Nanobody mutations against a MepB family protein

The target is a MepB family protein from Actinomycetes, possibly a single domain of it: MAHQNRPNHSTKPGVFLAFWQRTPTGTTVPFDSSDPADGLFVSINQKGGRGLFRFTREHLSTLGITTGPEPGKRGFRVYPLWCTDLNKQAKSTQQAQAPAFELY

The starting nanobody, numbered sequentially along its chain: QVQLQESGGGLVQAGESLRLSCAASGGTSRFAFWGWFRQAPGKEREFVASIKISNDKTYAMDFVKGRFTISRDNSKNTLYLQMNSLKPEDTAVYYCAALPKASPNRPPDENRYWGQGTQVTVSS

Backbone model:
């Protein structure tokens, strides 16, 4: 399981994550949805809140992060529960990510 | 249609306790998280505490950890916030809020359901 710990230094809501692999030719590409990786674990620490996202491989595929029928993404934003005043797309993303989100 | 109704706010002295309630009409089956935010005058709304519905685990922000306890009663569709050792800086309007589950193959509903808020005032 891949791990990232990202303090939030942006004025934008949420936290941006780079999530890609290199090809033998040196370019960066999204992970494939058939990849045997066990998912992605992200630790978030901001404003006295500590949380984590535990994305399964299936969840990453459902979110369109890994490549399946549609091309995947080389990075994406995560929206902890405490993020409010989001635009419509970010609200939808937060809701879709919620099953993976845990506070600790 | 889900509606959230807070109650239990009021004026208390520093060091005292208060219990907030939030009733959910329409049930909680669509909630992923159910919790509390607060907003003090001139400040941004801030997250306080939540329950994850799928596993009943509770979480609270560091600034209230040890003082506030969140719980719920499934038979009454009611969420509680027990606030102990209250300080003047806890003065705020407290909002009950629920983040709904995403619905596969359907556009998501409104991001969050909000109550109208209940005032908590802690005098020194």
């Amino acid at each position: 399981m891949a791990h990232q710990n990202r303090p939030n230094h942006s004025t934008k809501p949420g936290v941006f994550l780079a999530f890609w692999q290199r090809t033998p030719t040196g370019t960066t590409v999204p992970f494939d949805s058939s990849d045997p990786a066990d998912g992605l674990f992200v630790s978030i620490n901001q404003k006295g809140g500590r949380g984590l996202f535990r994305f399964t491989r299936e969840h990453l595929s459902t979110l369109g992060i890994t490549t399946g029928p549609e091309p995947g993404k080389r990075g994406f934003r995560v929206y902890p529960l405490w993020c409010t005043d989001l635009n419509k797309q970010a609200k939808s993303t937060q809701q879709a990510q919620a099953p993976a989100f845990e506070l600790y | 249609q889900v509606q959230l109704q807070e109650s239990g706010g009021g004026l208390v002295q520093a060091g005292e306790s208060l219990r907030l309630s939030c009733a959910a009409s329409g049930g909680t089956s669509r909630f992923a998280f159910w919790g509390w935010f607060r907003q003090a005058p001139g400040k941004e709304r801030e997250f306080v505490a939540s329950i994850k519905i799928s596993n009943d685990k509770t979480y609270a922000m560091d600034f209230v950890k040890g003082r506030f306890t969140i719980s719920r009663d499934n038979s009454k569709n009611t969420l509680y916030l027990q606030m102990n050792s209250l300080k003047p800086e806890d003065t705020a309007v407290y909002y009950c809020a629920a983040l709904p589950k995403a619905s596969p193959n359907r556009p998501p509903d409104e991001n969050r359901y909000w109550g109208q808020g209940t005032q908590v005032t802690v005098s020194s």

All structures here are computed, and every effect on binding is a prediction drawn from them rather than a measurement.

Trial 1. F33L, in CDR1 of the starting design, is predicted to destabilize the complex greatly. The binder's Phe33 rests against the target's Leu81, Ala98 and Phe101, a nonpolar patch where a loop, a helix and a strand meet. With leucine, no reliable binding pose emerges. Leucine is also hydrophobic, but it probably cannot cover this patch as a flat ring does. The starting design remains the running best.

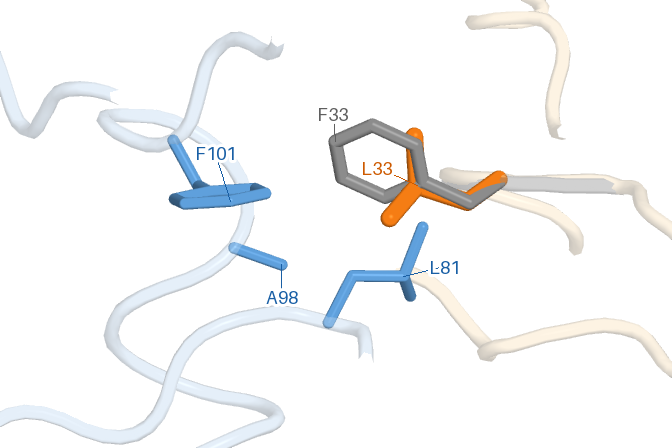
F33L laid onto the earlier design's pose near target Leu81, Ala98 and Phe101, with the old side chain gray, the new one orange and target residues blue. Dashes in these pictures mark polar contacts in a single prediction; a bond that most other predictions lack is treated as absent in the text.

Trial 2. F33Y gives a predicted loss. The binder's Tyr33 still touches target Leu81 and Phe101 and adds a hydrogen bond to the Phe101 backbone, but the contact with Ala98 goes. The new bond may not repay the cost of taking a hydroxyl out of water and fitting it into a nonpolar site. Phe33 stays.

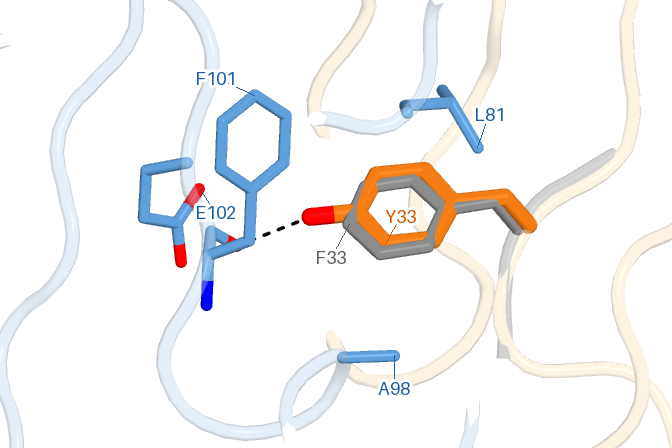
F33Y beside target Leu81, Ala98, Phe101 and Glu102.

Trial 3. L99I and R112E, both in CDR3, together bring a large predicted loss. In the running best, binder Leu99 lies against target Leu81, while binder Arg112 hydrogen-bonds to Gln94 and the backbone of Leu81 and Cys83. The variant has no dependable pose. Glutamate cannot donate hydrogen bonds to backbone carbonyls as arginine can, which is a plausible cause, though isoleucine's different branching could also matter. Neither mutation is kept.

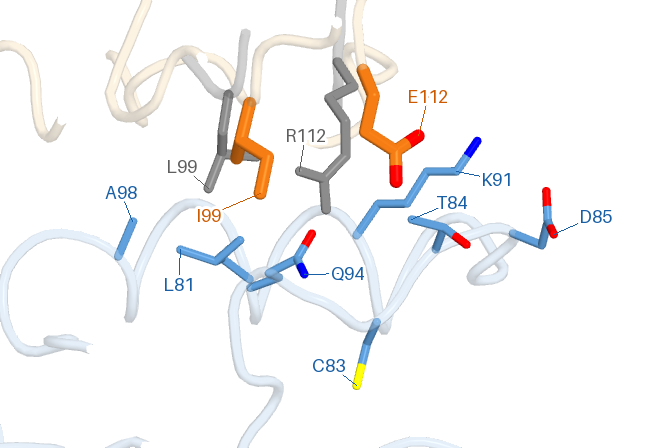
R112E and L99I with target Leu81, Cys83, Gln94 and nearby residues.

Trial 4. Y59W with N111L is predicted to destabilize the complex severely. The binder's Tyr59, in CDR2, lies along target Glu102, Leu103 and Tyr104. Its Asn111, in CDR3, touches target Lys91 and hydrogen-bonds to Gln94. The model cannot place the variant with confidence. Tryptophan may be too bulky, and leucine has no amide for the hydrogen bond, but the two effects cannot be separated. Both mutations are dropped.

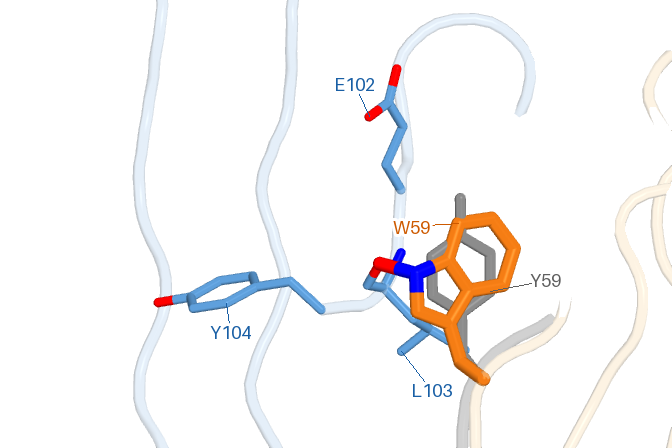
Y59W next to target Glu102, Leu103 and Tyr104.

Trial 5. Combining F33Y with K52R in CDR2 produces a large predicted loss. The binder's Lys52 hydrogen-bonds to the backbone of target Pro99 and Phe101, beside the patch under Phe33. No convincing pose is found for the pair. Since F33Y alone costs less on this design, arginine seems to add to the damage, perhaps because its broad tip fits poorly where lysine's compact amine sits. The running best is unchanged.

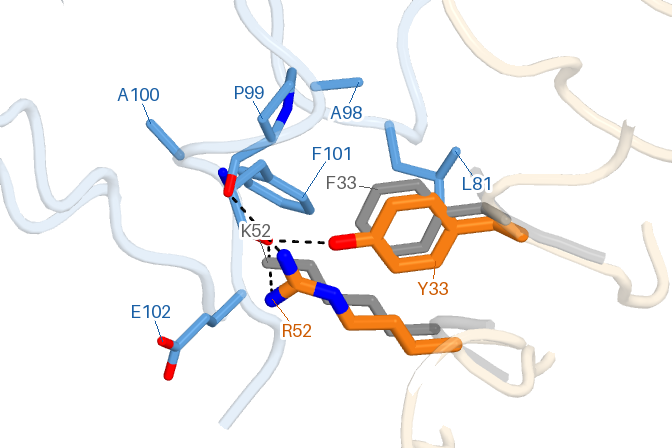
K52R and F33Y near target Leu81, Pro99, Phe101 and Glu102.

Trial 6. R112P is predicted to destabilize the complex sharply. Proline cannot supply the hydrogen bonds that binder Arg112 makes to target Leu81, Cys83 and Gln94, and the variant's placement becomes uncertain. With only one residue changed, this points to the arginine as an anchor, although proline may also distort the end of CDR3. Arg112 is retained.

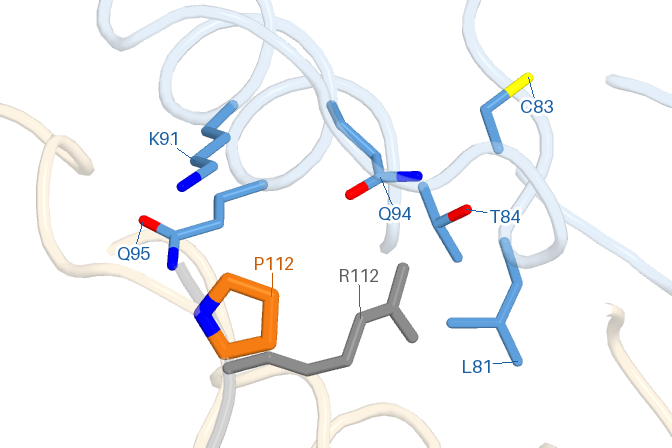
R112P with target Leu81, Cys83, Gln94 and their neighbors.

Trial 7. For S50G, in CDR2, the result is a large predicted loss. The binder's Ser50 only grazes target Leu81 and Leu103, yet glycine leaves no trustworthy pose. Such light contact does not explain the size of the effect. Glycine may loosen the binder's own structure near Phe47 and Lys52, both of which meet the target. The serine stays.

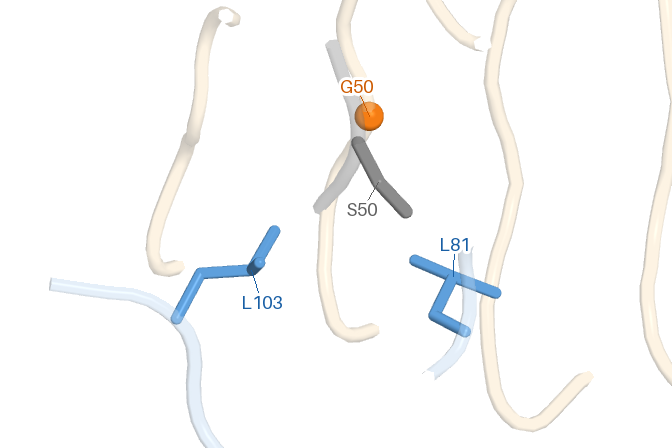
S50G near target Leu81 and Leu103.

Trial 8. F33M is predicted to destabilize the complex heavily. The binder's Phe33 covers target Leu81, Ala98 and Phe101, whereas the methionine variant settles into no clear pose. Methionine is nonpolar but slender and flexible. Together with the leucine result, this suggests that the patch needs the shape of a ring as well as hydrophobicity. The starting design is still the running best.

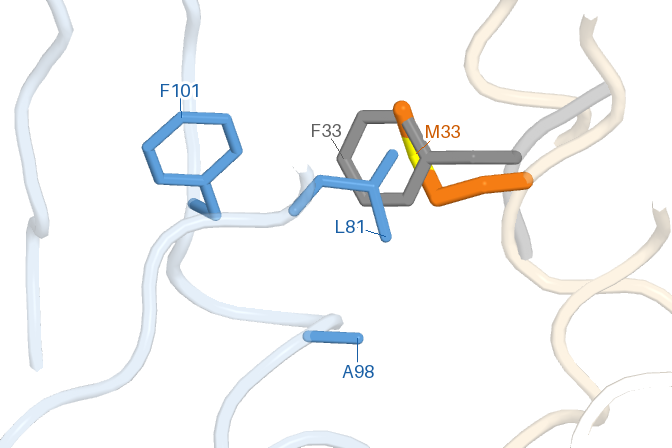
F33M against target Leu81, Ala98 and Phe101.

Trial 9. A102P, in CDR3, is predicted to stabilize the complex. The binder's Ala102 touches only target Gln95, while Pro102 also reaches Ala96 and Pro99 along the same helix. The proline ring offers more nonpolar surface and may stiffen the loop in a suitable shape. Elsewhere, binder Lys52 comes to rest against target Glu102, and binder Asn111 loses its hydrogen bond to Gln94. This variant becomes the running best.

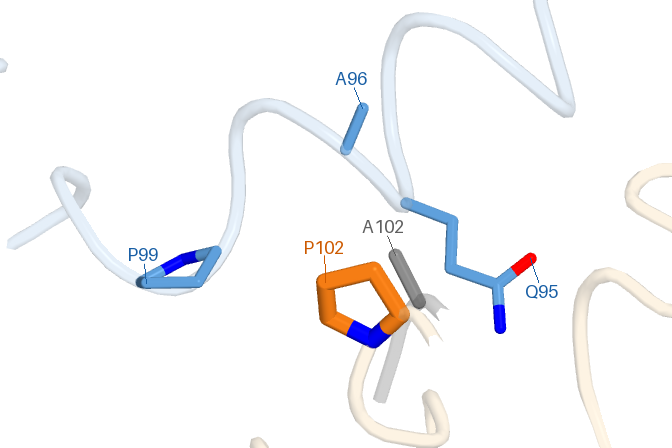
A102P beside target Gln95, Ala96 and Pro99.

Trial 10. F33Y, now on the Pro102 design, yields a predicted loss. This time the binder's Tyr33 keeps the contacts with target Leu81, Ala98 and Phe101 and again bonds to the Phe101 backbone. The contacts alone therefore do not account for the result, and losing Ala98 cannot be the general explanation. A cost for burying the hydroxyl would fit both trials. The mutation is set aside.

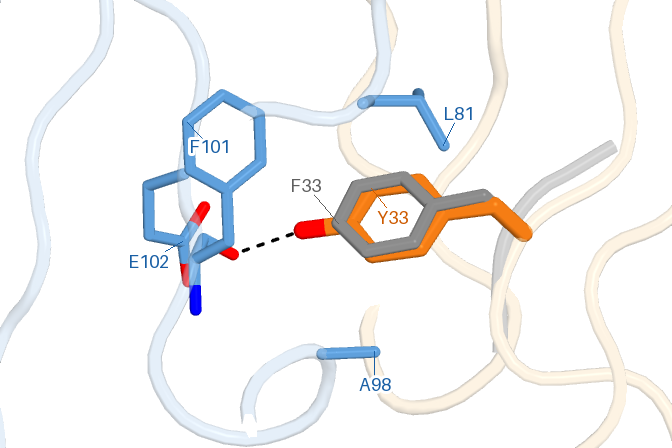
F33Y with target Leu81, Ala98, Phe101 and Glu102.

Trial 11. A large predicted loss follows R112V. In the running best, binder Arg112 hydrogen-bonds to target Gln94 and the Leu81 backbone. Valine is short and nonpolar, and the variant cannot be positioned reliably. Glutamate, proline and valine all lack arginine's long reach and hydrogen-bond donors, which is likely what this site requires. Arg112 remains.

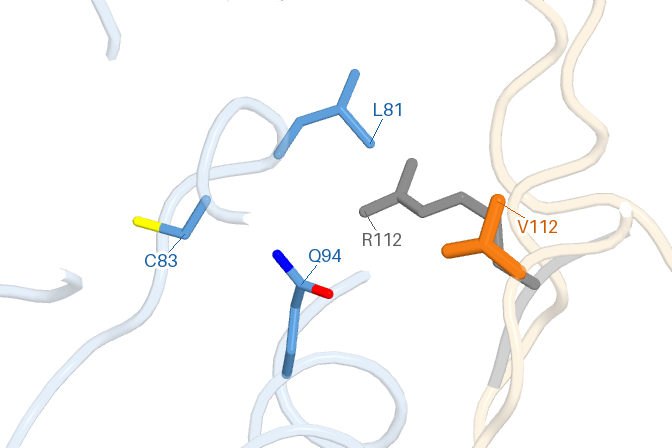
R112V laid onto the earlier design's pose near target Leu81, Cys83 and Gln94.

Trial 12. R106L and E110T, both in CDR3, together give a predicted gain. Neither Arg106 nor Glu110 of the binder holds a lasting contact with the target, and Leu106 and Thr110 merely brush target Gln95. These contacts explain little. Replacing two long, charged side chains may help the loop settle beside the helix, but neither mutation can be credited alone. Both join A102P in the running best.

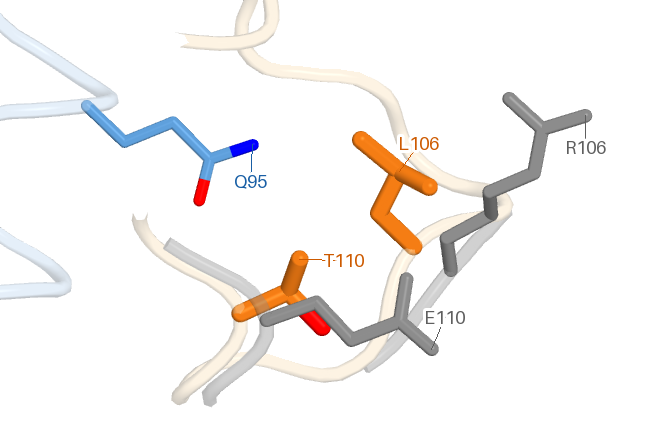
E110T and R106L near target Gln95.

Trial 13. F33Y plus K52R, on this updated design, is predicted to destabilize the complex greatly. The mutations alter both the binder's ring on target Leu81, Ala98 and Phe101 and its amine at the backbone of Pro99 and Phe101. Again no credible pose results, so the CDR3 mutations do not appear to compensate for enlarging these side chains. The pair is discarded.

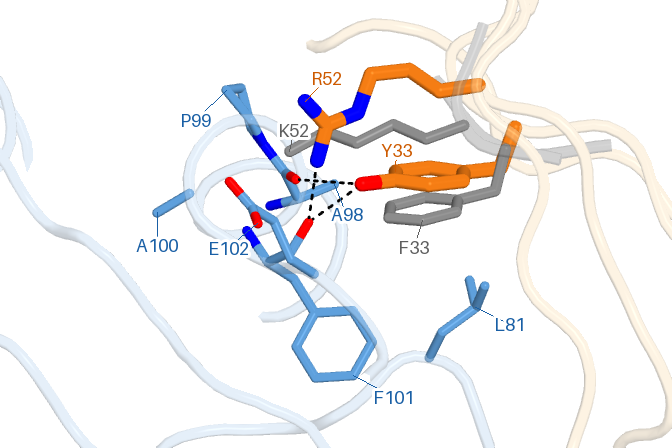
K52R and F33Y beside target Leu81, Ala98, Pro99 and Phe101.

Trial 14. F33Y alone on the same design brings a large predicted loss. The binder's Phe33 sits on target Leu81, Ala98 and Phe101, but with tyrosine the pose is now unresolved, and the contacts do not show why the penalty has grown. Tyrosine is enough to cause a large loss here, so the previous trial says little about K52R itself. The running best keeps Phe33.

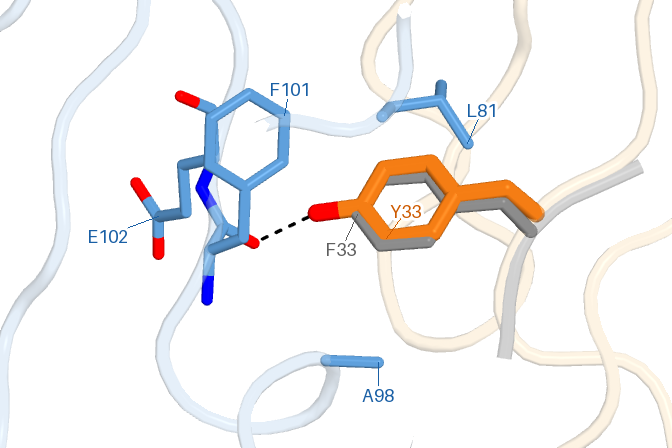
F33Y near target Leu81, Ala98, Phe101 and Glu102.

Trial 15. P100L, in CDR3, is predicted to stabilize the complex. The binder's Leu100, like the proline before it, only skims target Gln95. The changes lie elsewhere: binder Leu99 gains contact with target Gln94, and binder Asn111 with Gln95. Releasing proline's constraint on the backbone may let the loop lie closer to the helix. P100L is carried into the running best.

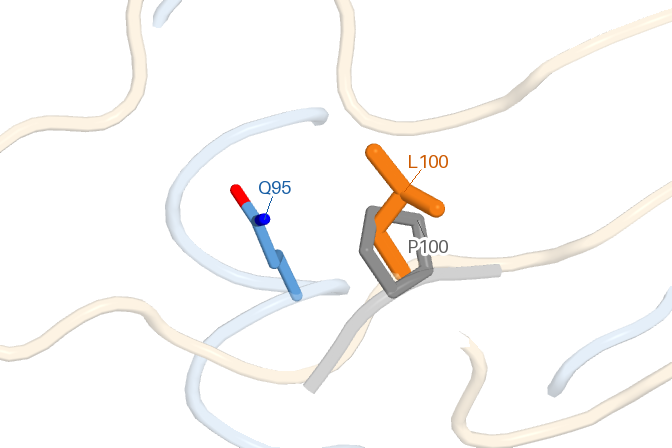
P100L next to target Gln95.

Trial 16. On the Leu100 design, F33Y with K52R shows a large predicted loss. The binder's Tyr33 bonds to the target's Phe101 backbone but gives up Ala98. Binder Arg52 keeps lysine's hydrogen bond to target Pro99 and its salt bridge with Glu102, but loses the bond to Phe101 and the close packing against Glu102. The hydroxyl and the arginine may compete for the same stretch of backbone, though their shares of the loss are unknown. Neither is adopted.

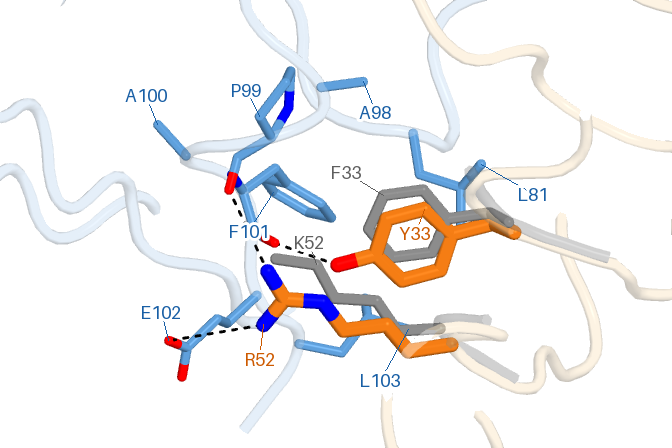
K52R and F33Y among target Ala98, Pro99, Phe101 and Glu102.

Trial 17. F33W with Y59F is predicted to destabilize the complex markedly. The binder's Trp33 retains target Leu81 and Phe101, leaves Ala98 and spreads onto Glu102 and Leu103. Binder Phe59 touches target Leu103 and Tyr104, just as Tyr59 does. The shifted contacts suggest that tryptophan is too large for the patch, but removing the hydroxyl at position 59 may also contribute. The running best stands.

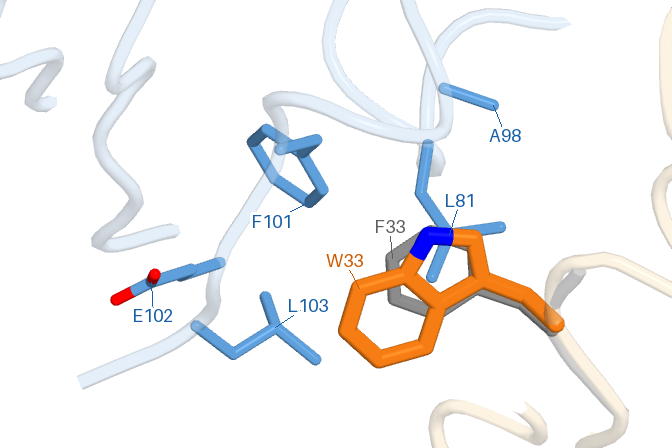
F33W with target Leu81, Ala98, Phe101, Glu102 and Leu103.

The best design overall is that of trial 15, carrying P100L, A102P, R106L and E110T, all in CDR3. It shows a large predicted gain over the start, and its interface is modeled with confidence.

Its sequence: QVQLQESGGGLVQAGESLRLSCAASGGTSRFAFWGWFRQAPGKEREFVASIKISNDKTYAMDFVKGRFTISRDNSKNTLYLQMNSLKPEDTAVYYCAALLKPSPNLPPDTNRYWGQGTQVTVSS

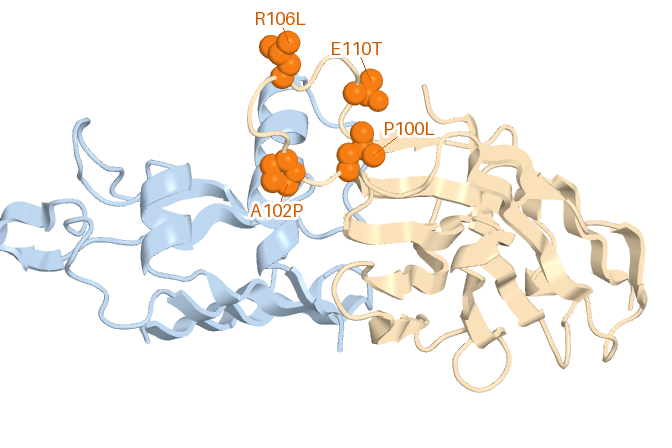
The whole final complex, with the target pale blue, the binder pale orange and the side chains that differ from the start shown as orange spheres.

For this target, the predictions favor a nonpolar center bordered by hydrogen bonds to exposed backbone. The binder's position 33 does best with phenylalanine, covering target Leu81, Ala98 and Phe101. Position 112 favors arginine, reaching target Gln94 and the backbone of Leu81 and Cys83. Lysine at 52 bonds to the backbone of target Pro99 and Phe101 and pairs with Glu102, although it is never varied alone. The same caveat applies to binder Tyr59, Leu99 and Asn111.

Untested framework residues complete the modeled interface. The binder's Phe37, Phe47 and Trp114 supply aromatic surface against the target loop from Leu81 to Thr84, its Met61 lies on Gly48 and Gly49, and its Asp62 forms a salt bridge with Arg50.

The room for predicted improvement lies where CDR3 faces the target helix around Gln95, with proline at binder position 102, leucine at 100, and Leu106 paired with Thr110. The predictions argue against aliphatic, hydroxyl-bearing or probably bulkier side chains at 33, against losing the hydrogen-bond donors at 112, and against glycine at 50, however little that position appears to touch the target.